# Side-chain replacements in a minibinder against a MarR-type protein

The target was an HTH marR-type domain-containing protein from Paenibacillus.

Target sequence: MPLTSPQEFLGFLLGSTHRRISNAFARVLKPYDITPEQWSILLMICDREGINQKEVAAAAAKDQPTTARIVELLQKKGFIHKTMSPTDRRAFQLYATETGKSLIKRTVSLEQQTIAAAVNGLRPEQIEDLRSMLELIYHNTGNTHQE

Starting binder sequence: MDERLEALLNTDDEDLSTIATIVYAYRNNASVEELEALAKKFADRRGQDKEERLIIFDEYRAKGKSTRASIVYALVEGYDALGGFADLIKALIE

This is the structural model for those sequences.
């Protein structure tokens, strides 16, 4: 694997850093029987009740088959329920159950702690600069996919 | 040995090198039982959802992939944070 160009090194670093943060979060989530990927979608549904599966996929930057899989698992675990859209019989509106909302409430601090540990040693202004740079990178790649 | 596989085996990223070891076992005719044991050990350590991996396995079997390949595909596909390495790993077991 060539890691000699600045652009290739940045892509590798972003991917490996995300993987390490995700793994740390997965470890603290294990007693709750939910993966970081499942947790992220559950949180999104908690924040935007009535969101449909296509909107979840877009917001999570996931393909629709992967999103469908996670939605099915969350429903089976009792964390969400679906209601058929009155305007599109192939679309479901997604809602968190009380169990799903309780899970998010009990675990949001674990996500915050994971991120705090990951950014340990960065000053607040460095964290803000990093956020801005990542948002720009995110938008540059998101526009390519939307076209 | 494939140059790309050798590089993965020698990386200091523990998860990538562990997956590379599983791919190496696959390419050296490890049985279904051996691959299942290796994949389960990695998935348990990583915290992957067992039911999700089974769904993905079934999807690849339906596409005509062998049982041995589908075990590895399910492991890789269920690990979102692999990013571009997932495609490389899939190419090494096709």
């Amino acid at each position: 694997m060539p890691l000699t160009s600045p652009q290739e090194f940045l892509g590798f670093l972003l991917g490996s850093t995300h993987r390490r943060i995700s793994n740390a979060f997965a470890r603290v989530l294990k007693p709750y029987d939910i993966t970081p990927e499942q947790w992220s979608i559950l949180l999104m549904i908690c924040d935007r009740e009535g969101i449909n599966q296509k909107e979840v996929a877009a917001a999570a930057a996931k393909d629709q088959p992967t999103t469908a899989r996670i939605v099915e698992l969350l429903q089976k675990k009792g964390f969400i329920h679906k209601t058929m859209s009155p305007t599109d019989r192939r679309a479901f509106q997604l809602y968190a159950t009380e169990t799903g909302k309780s899970l998010i409430k009990r675990t949001v601090s674990l996500e915050q702690q994971t991120i705090a540990a990951a950014v340990n040693g960065l000053r607040p202004e460095q964290i803000e600069d990093l956020r801005s740079m990542l948002e720009l990178i995110y938008h540059n790649t998101g526009n390519t996919h939307q076209e | 040995m494939d140059e790309r596989l050798e590089a993965l085996l020698n990386t200091d990223d523990e998860d990538l090198s562990t997956i590379a070891t599983i791919v190496y076992a696959y390419r050296n005719n490890a049985s279904v039982e051996e691959l299942e044991a290796l994949a389960k050990k990695f998935a348990d350590r990583r915290g992957q959802d067992k039911e999700e991996r089974l769904i993905i396995f079934d999807e690849y079997r339906a596409k005509g992939k062998s049982t041995r390949a589908s075990i590895v595909y399910a492991l890789v596909e269920g690990y979102d944070a692999l990013g571009g390495f997932a495609d490389l790993i899939k190419a090494l077991i096709e």

Every structure, and every verdict on whether binding rose, fell or held steady, was computed rather than measured.

## Round 1: I to D at position 55

The first replacement was I to D at position 55, in the binder's fourth helix, where isoleucine rested against target R69 and L73. The predicted outcome for engagement of the target was a loss, so the starting design remained the baseline.

The variant could not be placed reliably on the target. A short, charged side chain was probably a poor substitute for a hydrophobic one beside L73.

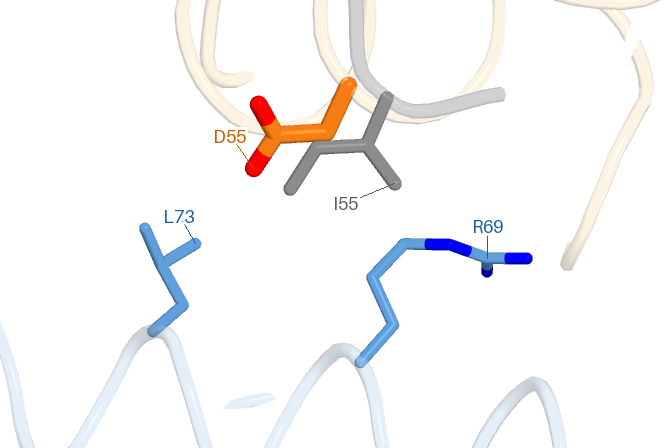
I to D at binder position 55, with the old side chain in gray, the new one in orange, and target R69 and L73 in blue. Throughout, dashed lines are the polar contacts of just the one model drawn; the text goes by what most predictions agree on, which may be fewer bonds.

## Round 2: I to R at position 55

The same isoleucine, lying against target R69 and L73, next underwent replacement of I to R at position 55. In summary, the prediction was a large setback, and isoleucine stayed.

No dependable binding arrangement emerged. Arginine may have been repelled by target R69, but the losses with both charges suggested that this spot preferred a nonpolar side chain.

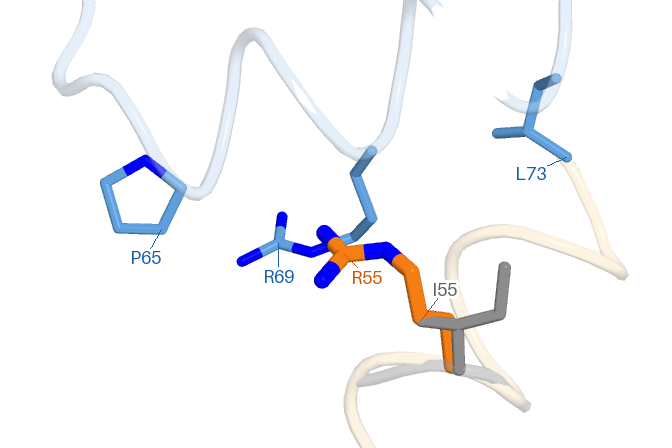
I to R at binder position 55, laid onto the earlier design's pose, with target P65, R69 and L73.

## Round 3: E to M at position 51

One helical turn away, E to M at position 51 replaced a glutamate that touched target L73 and formed a salt bridge with target K76. As far as predicted binding went, the replacement was detrimental and was dropped.

The modelled complex was too uncertain to show methionine's contacts. Although it offered hydrophobic surface, it could not pair charges with K76, which was a plausible cost.

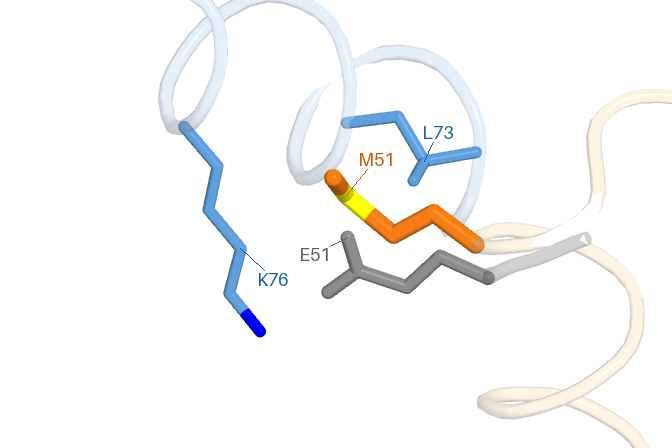
E to M at binder position 51, with target L73 and K76.

## Round 4: D to H at position 49 and L to W at position 82

Two binder loop residues changed together: D to H at position 49 and L to W at position 82. The aspartate had made a hydrogen bond to target Q38 and a salt bridge to target K77, while the leucine only grazed target R19. Under these replacements, computed binding was far worse, and neither was kept.

The variant's placement was uncertain. Losing the aspartate's charge or accommodating a bulky tryptophan could each have been responsible.

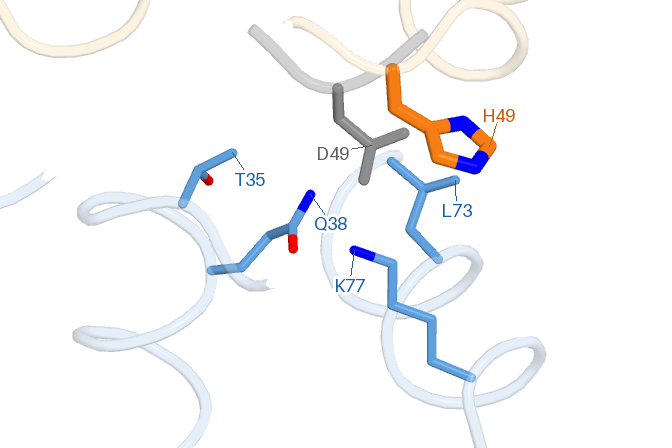
D to H at binder position 49, with target T35, Q38, L73 and K77.

## Round 5: E to Y at position 59

In the binder's fourth helix, E to Y at position 59 replaced a salt-bridge partner of target R69. Its predicted effect was to weaken binding, so the baseline stood.

Tyrosine found no lasting contact. Binder D13 gained a hydrogen bond to target S16, but binder D44 and E52 lost theirs to target K30 and Q38, respectively. The aromatic ring apparently could not make up for the missing negative charge beside R69.

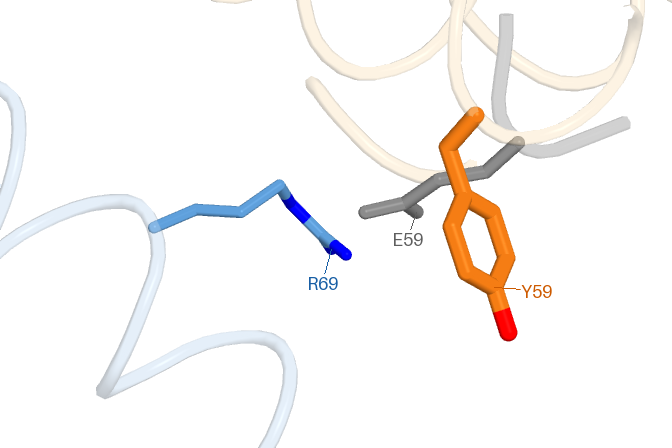
E to Y at binder position 59, with target R69.

## Round 6: I to M at position 55 and F to Y at position 85

This round combined I to M at position 55 with F to Y at position 85. Isoleucine had contacted target R69 and L73, and phenylalanine, in the binder's sixth helix, had leaned on target M1 and F12. Relative to the baseline, the pair made a far better predicted binder, which became the new baseline.

Methionine retained isoleucine's contacts and also reached target E72, whereas tyrosine merely brushed target F12 and R19. Binder D13 gained a hydrogen bond to target S16, and binder E77 approached the similarly charged target D63. A flexible, nonpolar methionine plausibly fitted where charged residues had not, but neither replacement was tested alone.

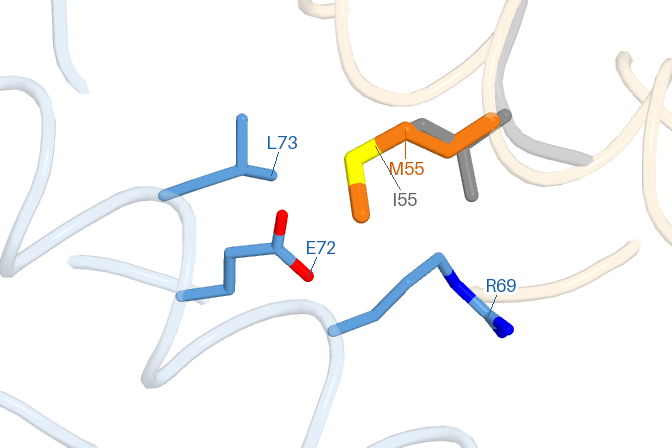
I to M at binder position 55, with target R69, E72 and L73.

## Round 7: G to N at position 47

G to N at position 47 added a side chain to a binder loop residue that had only skimmed target K30 and T35. The computed outcome for engagement was a loss, and glycine was retained.

Asparagine settled against target K30, and binder D15, R46 and Y85 gained packing contacts, but the backbone hydrogen bond between binder D44 and target K30 disappeared. That bond, or glycine's flexibility, may have mattered more in this baseline than the added packing.

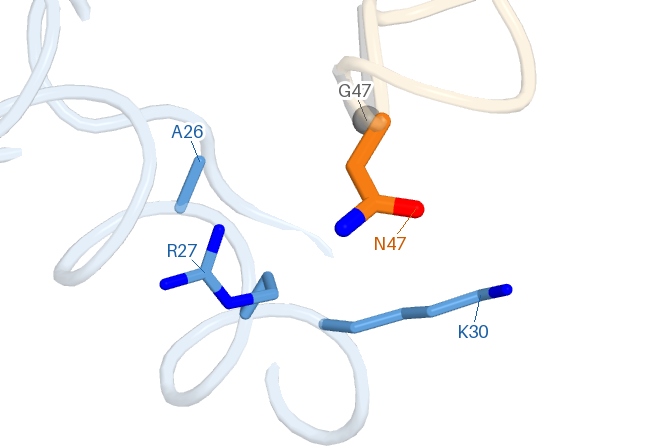
G to N at binder position 47, with target A26, R27 and K30.

## Round 8: E to D at position 51

E to D at position 51 shortened the binder side chain that lay against target L73 and K76 and paired with the latter's charge. The prediction amounted to a setback, leaving the baseline unchanged.

Aspartate preserved the salt bridge but gave up the packing. Elsewhere, binder E77 gained a salt bridge to target R69, and binder Y85 met target F12. Glutamate's extra methylene group seemed useful here, perhaps because it allowed both packing and charge pairing.

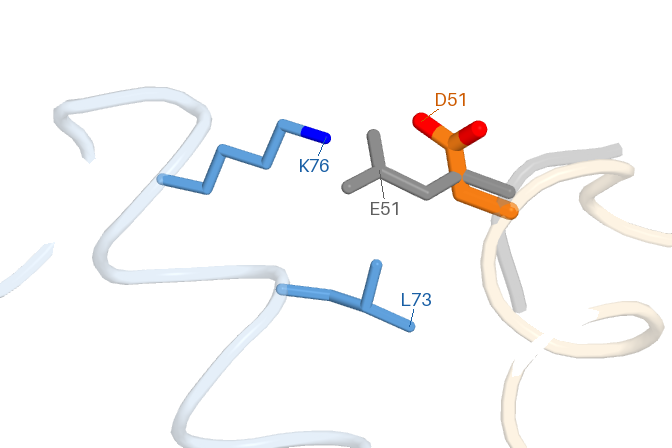
E to D at binder position 51, with target L73 and K76.

## Round 9: D to H at position 80

D to H at position 80 altered a binder loop residue with mixed interactions. Aspartate had a salt bridge to target K62 and a backbone hydrogen bond to target E37, but it also pressed against E37, close to its negative charge. For binding, the replacement was predicted to be beneficial, and it joined the baseline.

Histidine kept only the packing against E37. Among other shifts, binder E77 left target D63 and paired with target R69, while binder E52 lost its hydrogen bond to target Q38. Relief of charge repulsion by a moderately sized, largely neutral ring was a likely explanation.

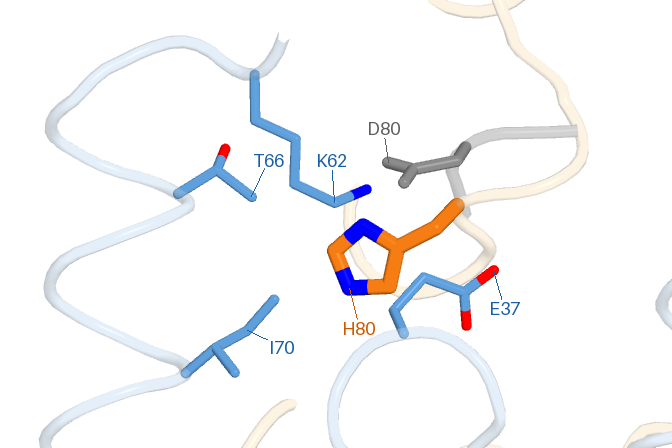
D to H at binder position 80, with target E37, K62, T66 and I70.

## Round 10: M to Q at position 55 and H to T at position 80

Next came M to Q at position 55 and H to T at position 80. Methionine had spanned target R69, E72 and L73, and histidine had rested on target E37. With both replacements, modelled binding was far worse, and they were discarded.

Glutamine touched only R69, while threonine exchanged the E37 contact for a hydrogen bond to target K62. Binder E77 also lost its salt bridge to R69. Reduced packing at either replaced position could have explained the decline.

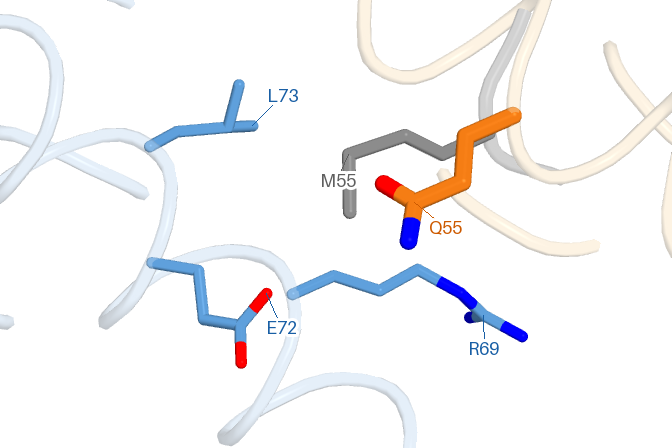
M to Q at binder position 55, with target R69, E72 and L73.

## Round 11: H to R at position 80

H to R at position 80 exchanged the ring lying on target E37 for a long, positive side chain. Its computed effect was to weaken binding greatly, so histidine stayed.

Arginine formed a salt bridge with E37 and touched target T66, but it also came near the positive target R69. Repulsion there, or the cost of confining a long side chain, may have outweighed the new attraction.

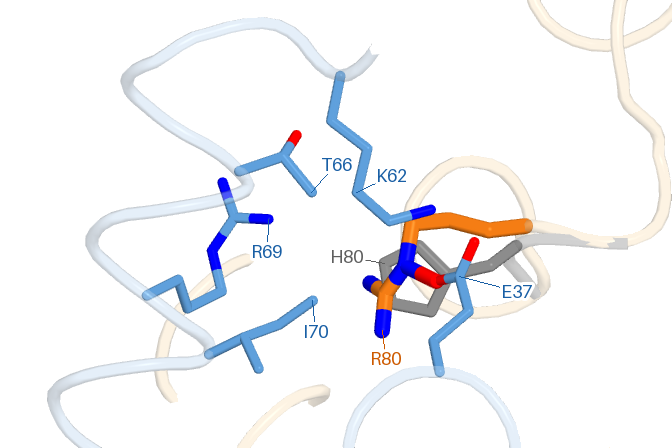
H to R at binder position 80, with target E37, K62, T66, R69 and I70.

## Round 12: G to N at position 47 and A to S at position 81

G to N at position 47 was paired with A to S at position 81, both in binder loops. Glycine had lightly touched target T35, and alanine had sat against target R19. Compared with the baseline, the result was a roughly equivalent predicted binder and was not adopted.

Asparagine contacted target K30 and hydrogen-bonded to the backbone of target A26. Serine stayed against R19, adding a backbone hydrogen bond there and a hydrogen bond to target S22. These bonds may only have repaid the cost of stripping water from the polar groups.

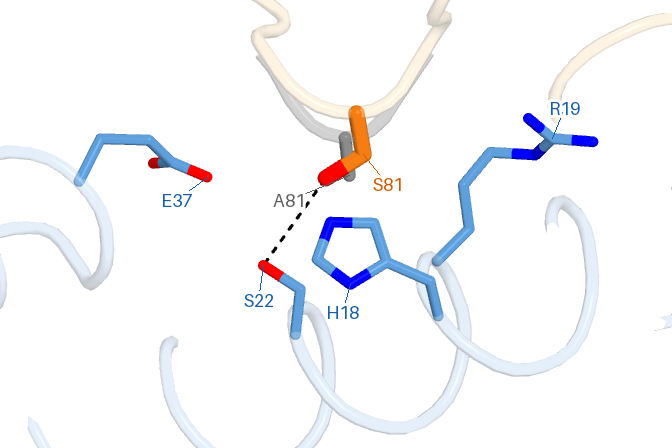
A to S at binder position 81, with target H18, R19, S22 and E37.

## Round 13: R to A at position 46 and H to K at position 80

R to A at position 46, in the binder's third helix, accompanied H to K at position 80. Arginine had lain against target N23, near the like charge of target R27, and histidine against target E37. The predicted outcome for engagement was a large loss, and the baseline held.

Alanine scarcely reached target N23 and A26, and lysine only grazed target T66. Binder D13 lost contact with target F12 and S16, and binder L16 with target R19, although binder D15 gained a salt bridge to R19. Lost packing was a plausible cause, but the two replacements' effects could not be separated.

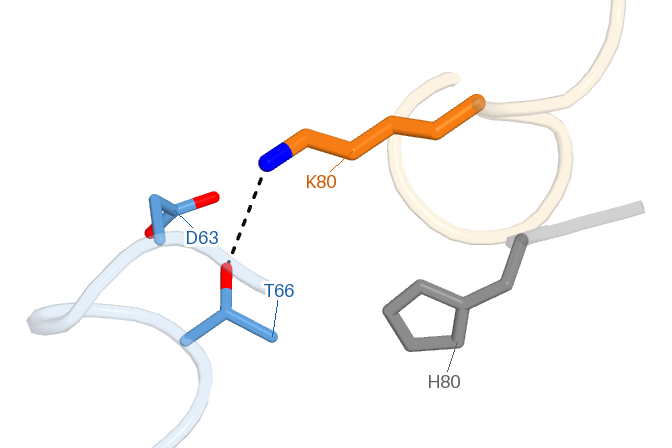
H to K at binder position 80, with the old binder laid onto the new pose, and target D63 and T66.

## Round 14: N to G at position 29 and E to D at position 51

This round joined N to G at position 29 with E to D at position 51. The loop asparagine had no persistent target contact, while the glutamate touched target L73 and paired with target K76. Overall, the predicted change was about neutral, and neither replacement was carried forward.

Glycine made no stable contact either, and aspartate again kept only the salt bridge. The contacts did not explain why the loss seen in round 8 failed to recur.

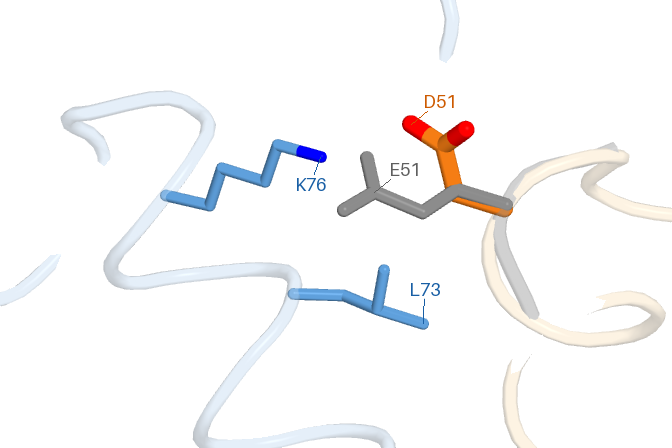
E to D at binder position 51, with target L73 and K76.

## Round 15: T to S at position 21 and G to N at position 47

T to S at position 21, in the binder's second helix, came with G to N at position 47. Threonine had no consistent target contact, and glycine just brushed target T35. As far as computed binding went, the pair was roughly neutral, and the baseline was kept.

Serine likewise found no steady partner. Asparagine lay against target K30 and hydrogen-bonded to it and to the backbone of target A26. As in round 12, the added bonds may have been offset by lost hydration or loop strain.

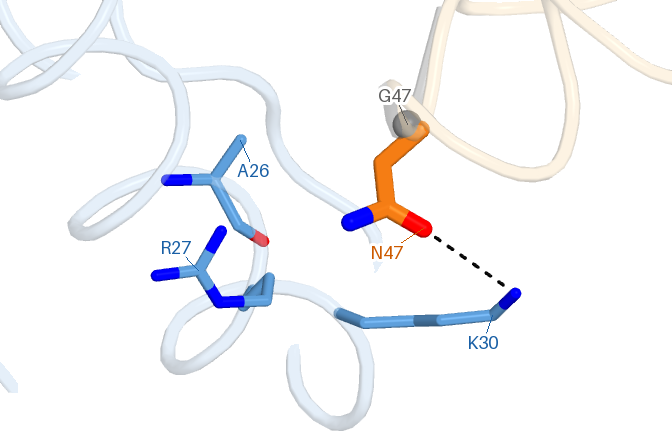
G to N at binder position 47, with target A26, R27 and K30.

## What the predictions favored

The best design came from round 9 and was predicted to bind far better than the start, with a confidently modelled interface. It carried I to M at position 55, D to H at position 80 and F to Y at position 85.

Final binder sequence: MDERLEALLNTDDEDLSTIATIVYAYRNNASVEELEALAKKFADRRGQDKEERLMIFDEYRAKGKSTRASIVYALVEGYHALGGYADLIKALIE

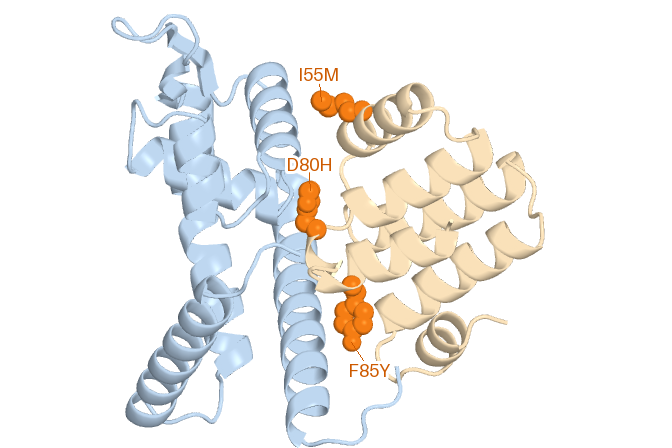
The final complex, with the target in pale blue, the binder in pale orange, and side chains differing from the start as orange spheres.

Against target R69, E72 and L73, the predictions favored a nonpolar side chain at binder position 55, supported by binder I56. Methionine did best, though its gain could not be separated from that of binder Y85. Around this patch they favored acidic residues: binder D49 for target K77, binder E51 for target K76, and binder E59 and E77 for target R69.

A second patch centred on target R19 and N23, which were met by binder D13, D15, L16, R46, Y79, A81 and L82 through packing and polar contacts. At binder position 80, where the target presented both charges, histidine was preferred to aspartate or arginine.

The predictions argued against a charge at binder position 55, a long positive side chain at 80, and removing the negative charge at 51 or 59. Extra hydrogen bonds from positions 47 and 81 brought no predicted gain in the combinations tried.